Side-chain replacements in a minibinder against an RluA family pseudouridine synthase

The binder covered a patch of β-strands and adjoining loops on an RluA family pseudouridine synthase from Balneolaceae. This surface mixed leucines and prolines with small polar residues and several glutamates.

Target sequence, possibly a single domain: MEHTETDPDIPIVYEDRHLLIIDKPHNLLSQEDHTGDADVLRLCKEYLNKQSSASGGSYLGLVQRLDRPVGGLMVLAKDSATARSLSKQISDRLVQKTYLAVVYGSPPANGVLTHYLLKDQQKNVVETASEKNKNAKKAVLSFAKLLEVDHLSLLSIHLQTGRPHQIRVQLSEEGYPIWGDYKYGTQNKPDGRTIALRASELIFKHPKTQKEMHFELPPPEEHPWNRFSN

Starting 79-residue minibinder: MLFRRMDRDTALAALRLLREHSPSERQKQTLDNIIEMIENTGDFSDNWWPVRAVIKYFMWLFIRRFLRRFRRRRRRRRR

Modelled complex:
């Protein structure tokens, strides 16, 4: 109902014949759901169609998703061969994904979190489960604490796996919930539209040239991120 | 991967430079703690990416502070 007046602008970080890298705004779906709200895939296809493309200009493939409240770097494939190549790199753990997060508490200087995650489809909630649970999926991340100010800590996070809500659940389970995430932690931002979690860096091999591609966003400057600037 | 190991001496040099130009005692203390950790450990390679993450973040802060100072100098010059 409102997306005709409020469709967000999606910054384009890089584009070539095969790739589209964007900076996804917070509170934007990666792909259409039952709400009909704006999503990355639709908006980026509209952008490409305005480029007066030939027969193949309408293809755009997702190879990764960010949760609706999460912002930052996403790579999109402009053809199916590119999508397959990127998907294989992701499957082979050859894509490096780095996030920045603001959490409550005082985690260690660095660490590795391993959990087994189980999605409750009816509640749309992810929980930790026993390693022996056959339906649970292994989730691994590593982190480094960059700064701590009062009761908040700024983390850099490397993902080894990409499970739904992974970072949010794993940090909450360890007692360090993400600022603004009412689903898995705090009550500081009950609407859940924006959480202090952003995909900040993406490294992979170009599907055609095989050259290493490196994209990085500057750290956010709004609250609560600005608490760490001084 | 893109991020090759930064040798120990290069990492220490970068950290010390960033410490010298940090605007707050909190940032200086964080950098001092990391410098001390690197100076006291022989197992640098197993912890390499966390150190690079700190260096990169503080480099961003430094660049922003430098750019803000550059813009302030231009404004003052016009008076």
């Amino acid at each position: 109902m409102e997306h005709t007046e409020t469709d967000p602008d999606i910054p384009i970080v890089y584009e070539d014949r095969h790739l589209l890298i964007i900076d996804k705004p917070h509170n934007l779906l990666s792909q259409e759901d039952h709400t009909g709200d704006a999503d990355v895939l639709r908006l980026c296809k509209e952008y490409l169609n305005k480029q007066s493309s030939a027969s193949g200009g309408s293809y755009l493939g997702l190879v990764q998703r960010l949760d609706r409240p999460v912002g930052g770097l996403m790579v999109l494939a402009k053809d199916s061969a590119t999508a397959r190549s990127l998907s294989k790199q992701i499957s082979d753990r050859l894509v490096q994904k780095t996030y920045l997060a603001v959490v409550y508490g005082s985690p260690p200087a660095n660490g590795v979190l391993t959990h087994y995650l189980l999605k409750d489809q009816q509640k749309n909630v992810v929980e930790t489960a026993s390693e022996k649970n056959k339906n649970a999926k292994k989730a691994v991340l590593s982190f480094a604490k960059l700064l701590e100010v009062d009761h908040l800590s700024l983390l850099s996070i490397h993902l080894q796996t990409g499970r739904p809500h992974q970072i949010r659940v794993q940090l909450s389970e360890e007692g360090y919930p993400i600022w603004g995430d009412y689903k898995y932690g705090t009550q500081n931002k009950p609407d859940g539209r924006t959480i202090a979690l952003r995909a900040s860096e993406l490294i992979f091999k170009h599907p055609k040239t095989q050259k290493e591609m490196h994209f990085e966003l500057p750290p956010p400057e709004e609250h609560p991120w600005n608490r760490f600037s001084n | 991967m893109l991020f090759r190991r930064m040798d120990r001496d290069t990492a220490l040099a970068a950290l010390r430079l960033l410490r010298e130009h940090s605007p707050s005692e909190r940032q200086k203390q964080t950098l001092d703690n990391i410098i001390e950790m690197i100076e006291n450990t022989g197992d640098f390679s197993d912890n390499w990416w966390p150190v690079r993450a700190v260096i990169k973040y503080f480099m961003w802060l430094f660049i922003r502070r430098f750019l803000r100072r550059f813009r302030r100098r231009r404004r003052r010059r016009r008076r």

All structures and effects were computed, and none was confirmed by experiment. Replacements refer to the binder, and each mutant was compared with its parent, the best design up to that point.

1. Replacement p.Pro50Phe, in helix 3, left predicted affinity about the same. Proline had rested against target Asn110 and Ala144; the larger ring kept both and reached Ala109, without evident benefit. The parent was retained.

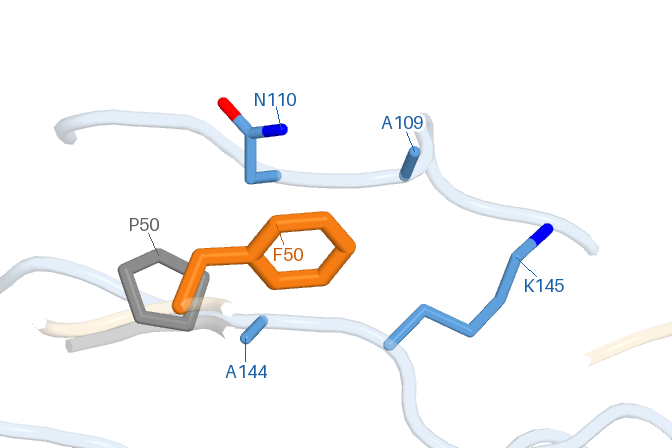
p.Pro50Phe beside target Ala109, Asn110, Ala144 and Lys145, with the old side chain gray, the new one orange and target residues blue. These views use one predicted model apiece and draw its polar contacts as dashes; the description keeps to bonds found in a majority of the models.

2. The loop replacements p.Leu2Ile and p.Ser24Thr made little difference to predicted affinity and were dropped. Neither residue at position 2 engaged the target steadily. Ser24 had hydrogen-bonded to the backbone of target Asn230, which threonine only brushed, suggesting that this bond was dispensable.

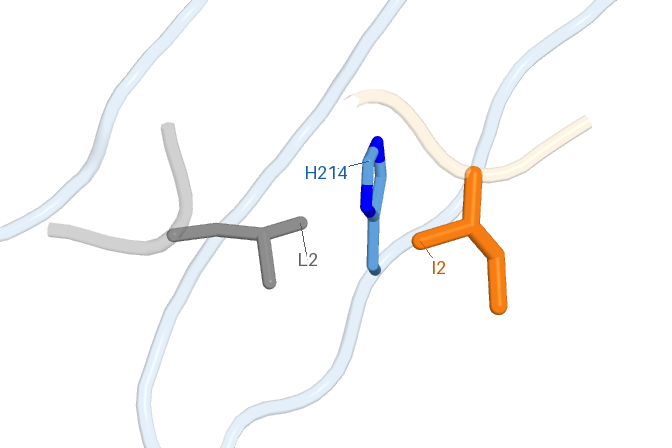
p.Leu2Ile near target His214, with the old binder overlaid on the new pose.

3. With p.Leu2Thr and p.Arg64Tyr, predicted affinity was lower, and the parent stood. Position 2 remained free of steady contacts. In helix 3, Arg64 had formed a salt bridge with target Glu221 and a hydrogen bond to the Pro219 backbone; neutral tyrosine made neither, lying against Glu221 and Ser229. Binder Tyr57 and Phe58 also lost packing, so poor accommodation of the new ring was plausible, although neither replacement was isolated.

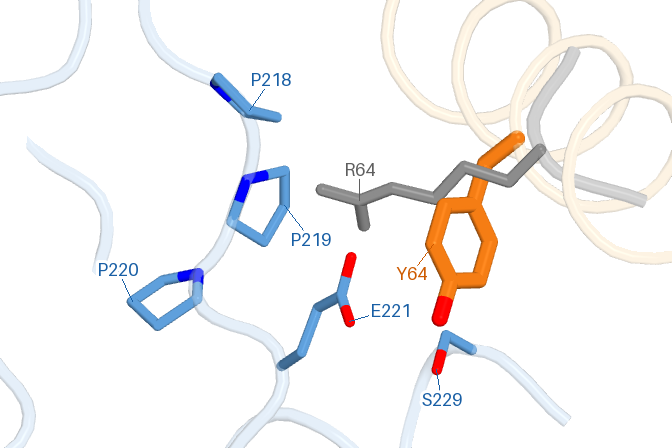
p.Arg64Tyr among target Pro218, Pro219, Pro220, Glu221 and Ser229.

4. Combining p.Arg26Asp and p.Ile34Phe in helix 2 gave higher predicted affinity, and this mutant became the parent. Aspartate lay against target Val149 as arginine had, whereas phenylalanine reached target Ala109 from a position previously without steady contact. Binder Thr30 moved from target Leu147 to Leu146, hydrogen-bonding to its backbone. The larger hydrophobic side chain may have seated the helix better, but credit could not be divided between the replacements.

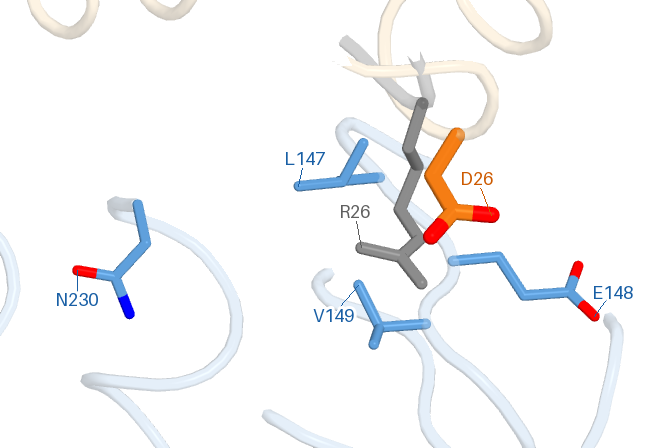
p.Arg26Asp near target Leu147, Glu148, Val149 and Asn230.

5. Predicted affinity was higher again with p.Met37Ile, also in helix 2, which was carried forward. Methionine had grazed target Asn110, and isoleucine grazed both Ala109 and Asn110, while binder Pro50 regained contact with target Ala144. Such light contacts explained little, though a compact, branched side chain perhaps helped its neighbours settle.

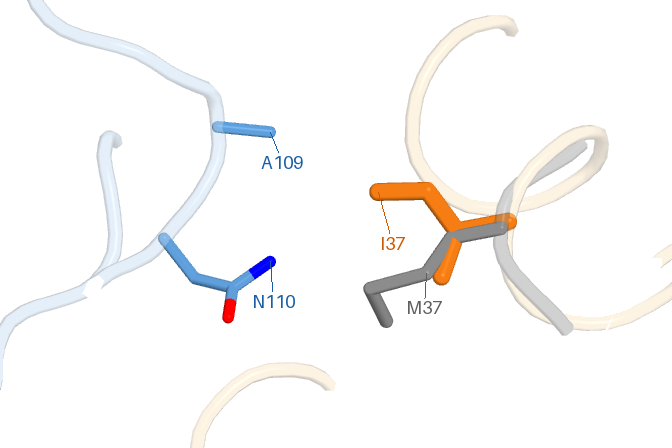
p.Met37Ile beside target Ala109 and Asn110.

6. At the flexible N-terminus, p.Met1His had no appreciable effect on predicted affinity. Histidine leaned against target His214, where methionine had made no steady contact, but this peripheral addition apparently mattered little and was not kept.

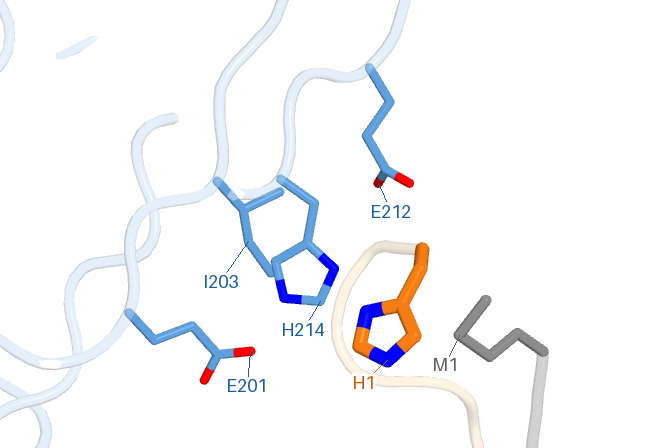
p.Met1His near target Glu201, Ile203, Glu212 and His214, with the old binder overlaid on the new pose.

7. Predicted affinity was similarly unaffected by p.Arg71Phe, late in helix 3. Neither side chain met the target steadily, so exchanging charge for an aromatic ring offered the interface nothing. The parent remained.

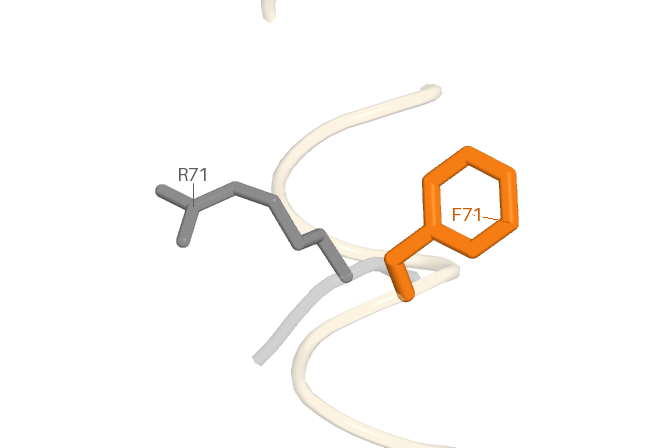
p.Arg71Phe, with no target residue close enough to be drawn.

8. The mutant carrying p.Asp7Ser and p.Pro50Phe had lower predicted affinity and was discarded. Loop position 7 made no steady contact in either form. Phe50 kept proline's contacts and spread onto target Ser142 and Phe143, while binder Trp49 lost its hydrogen bond to Ser142. The ring may have crowded the tryptophan; however, it had been tolerated in mutant 1, so the altered parent or Ser7 could have contributed.

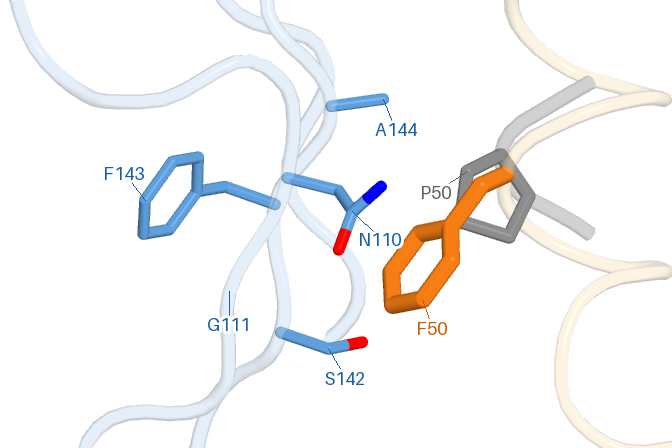
p.Pro50Phe against target Asn110, Gly111, Ser142, Phe143 and Ala144.

9. Together, p.Met1His and p.Arg65Gly left predicted affinity essentially level, and neither was adopted. His1 now hydrogen-bonded to target His214 as well as touching it. In helix 3, glycine removed only the faint contact of Arg65 with target Asn230, consistent with a minor role for that arginine.

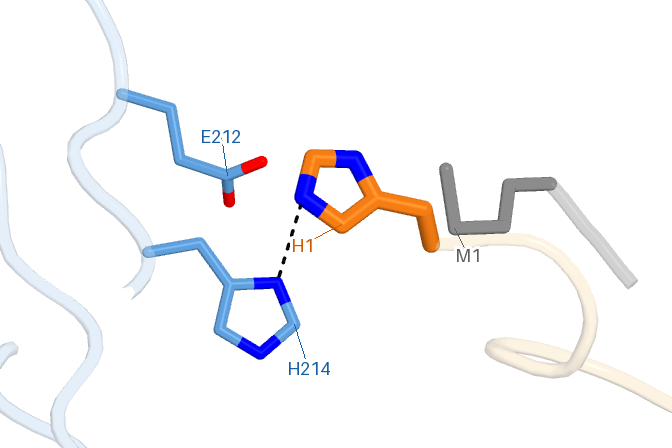
p.Met1His beside target Glu212 and His214.

10. Much lower predicted affinity followed p.Phe58Asp in helix 3, which was rejected. Phenylalanine had only skimmed target Leu146 and Leu147, yet with aspartate these contacts vanished and the binder shifted. Its Gln27 and Thr30 lost their hold on the same leucines, suggesting that the ring had supported helix 2 and that a carboxylate suited this nonpolar setting poorly.

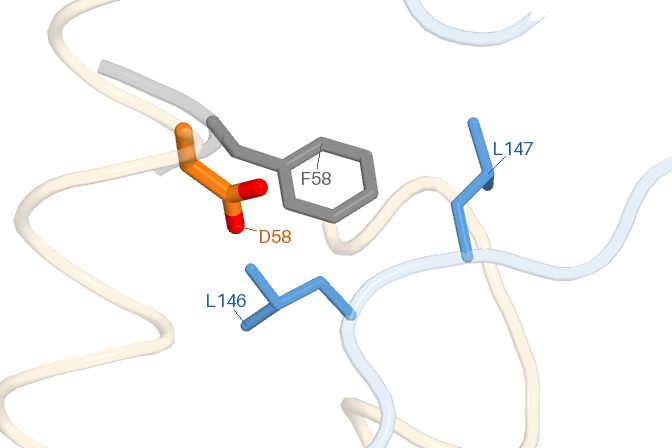
p.Phe58Asp near target Leu146 and Leu147.

11. The neighbouring p.Tyr57Asp also produced far lower predicted affinity and was set aside. Tyrosine had covered target Leu146 and Leu154 and hydrogen-bonded to the Phe228 backbone. In a shifted pose, aspartate touched Leu100 and Leu146 and hydrogen-bonded to Ser156. This bond probably could not repay the loss of the ring and the cost of placing charge among leucines.

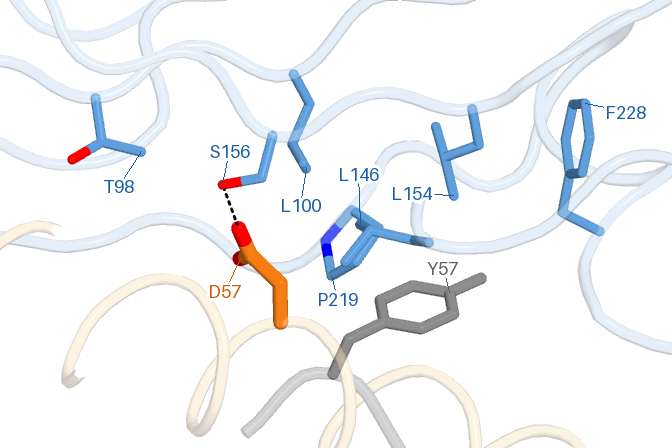
p.Tyr57Asp among target Leu100, Leu146, Leu154, Ser156 and Phe228.

12. For p.Tyr57Phe with p.Arg75Asp, predicted affinity stayed near that of the parent, which was kept. Phenylalanine lost the hydrogen bond to target Phe228 but retained Leu146 and Leu154 and added Leu147, implying that the ring mattered more than the hydroxyl. Position 75, near the end of helix 3, had no steady contact with either charge.

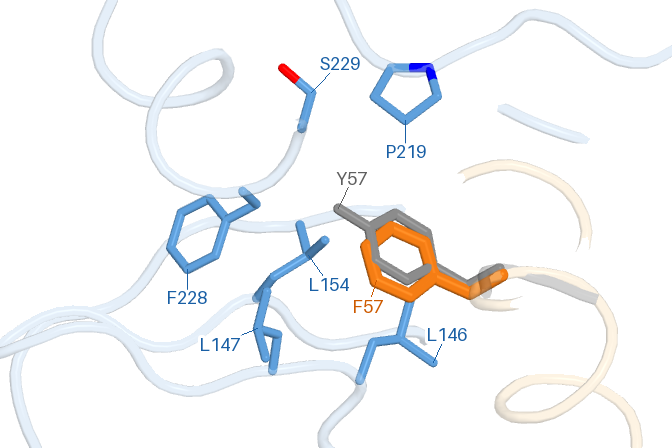
p.Tyr57Phe among target Leu146, Leu147, Leu154 and Phe228.

13. Introducing p.Ala53Phe and p.Lys56Leu into helix 3 gave markedly lower predicted affinity, and both were abandoned. Alanine had lightly touched target Leu146 and Ser156, whereas phenylalanine pressed against Thr98, Leu100, Ser156, Ser200 and Glu201. Leucine still touched target Glu216 but forfeited lysine's salt bridges to it and to Glu201. Crowding, lost charge pairing or both could have been responsible.

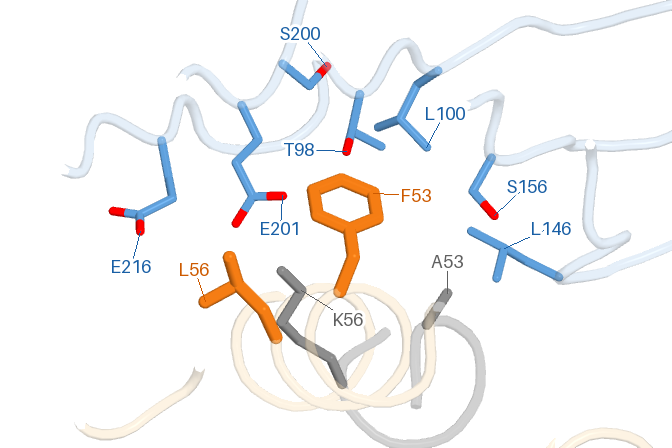
p.Ala53Phe and p.Lys56Leu near target Thr98, Leu100, Ser156, Ser200, Glu201 and Glu216.

14. Predicted affinity was far lower with p.Phe58Ala, so phenylalanine stayed. Alanine lost the ring's light contacts with target Leu146 and Leu147, and binder Thr30 again lost its hydrogen bond to Leu146. Because an uncharged residue also fared badly, missing hydrophobic bulk was the likeliest cause shared with mutant 10.

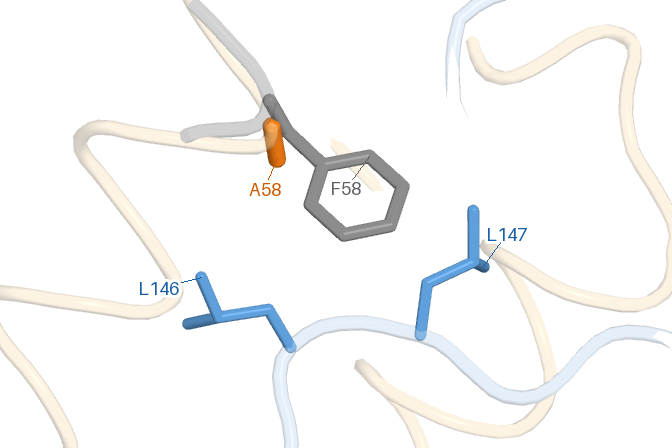
p.Phe58Ala near target Leu146 and Leu147.

15. The pairing of p.Gln27Leu and p.Tyr57Leu resulted in much lower predicted affinity and was not retained. In helix 2, Leu27 rested on target Leu147 as glutamine had. Leu57 touched the same target leucines as Phe57 in mutant 12, yet binder Thr30 and Phe34 lost their contacts with target Leu146 and Ala109, respectively. Hydrophobicity without a flat ring may have been insufficient, although Leu27 could have shared the blame.

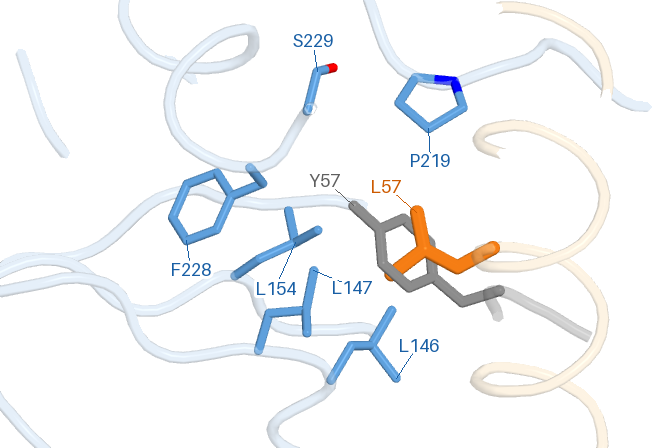
p.Tyr57Leu among target Leu146, Leu147, Leu154 and Phe228.

16. Predicted affinity scarcely moved with p.Arg64His, leaving the parent in place. Arginine's salt bridge to target Glu221 and its packing against Ser229 dwindled to glancing contacts. The salt bridge therefore seemed dispensable in this parent, making its loss alone a doubtful explanation for mutant 3.

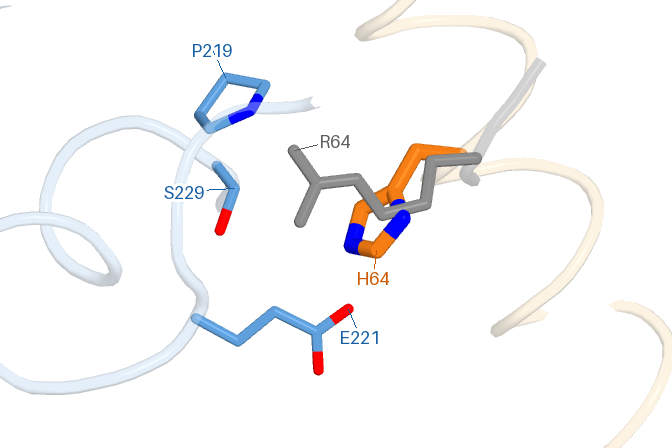
p.Arg64His near target Pro219, Glu221 and Ser229.

The best design was mutant 5, carrying p.Arg26Asp, p.Ile34Phe and p.Met37Ile. Its predicted affinity was far higher than that of the starting binder, and its interface was modelled with confidence.

Final sequence: MLFRRMDRDTALAALRLLREHSPSEDQKQTLDNFIEIIENTGDFSDNWWPVRAVIKYFMWLFIRRFLRRFRRRRRRRRR

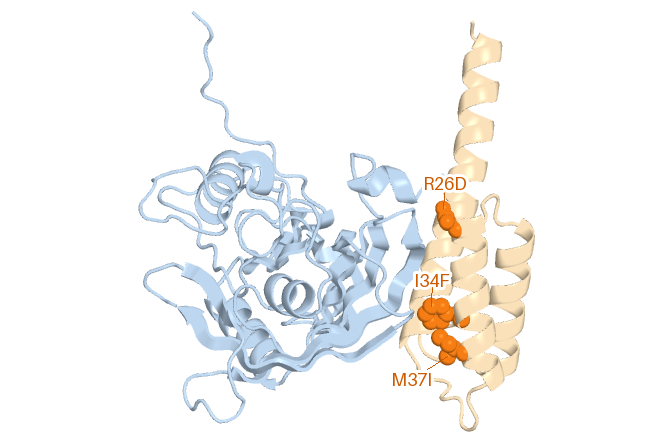
The final complex, with the target pale blue, the binder pale orange and side chains differing from the start as orange spheres.

Overall, the predictions favored aromatic cover for target Leu146, Leu147 and Leu154: tyrosine or phenylalanine at binder position 57, and phenylalanine at 58. In helix 2 they favored Phe34, introduced alongside Asp26, and compact Ile37 near target Ala109, with Thr30 bonded to the Leu146 backbone. Binder Trp49, against target residues 142–144 and 156–158, and Trp60, against Pro218 and Pro219, made further contacts but were never replaced. The predictions also favored keeping small Ala53 together with positive Lys56, which paired with target Glu201 and Glu216, and gave no reason to enlarge Pro50. They disfavored aspartate at 57 or 58 and alanine at 58, and cast doubt on leucine at 57 and tyrosine at 64. Replacements near the binder's termini offered no predicted gain.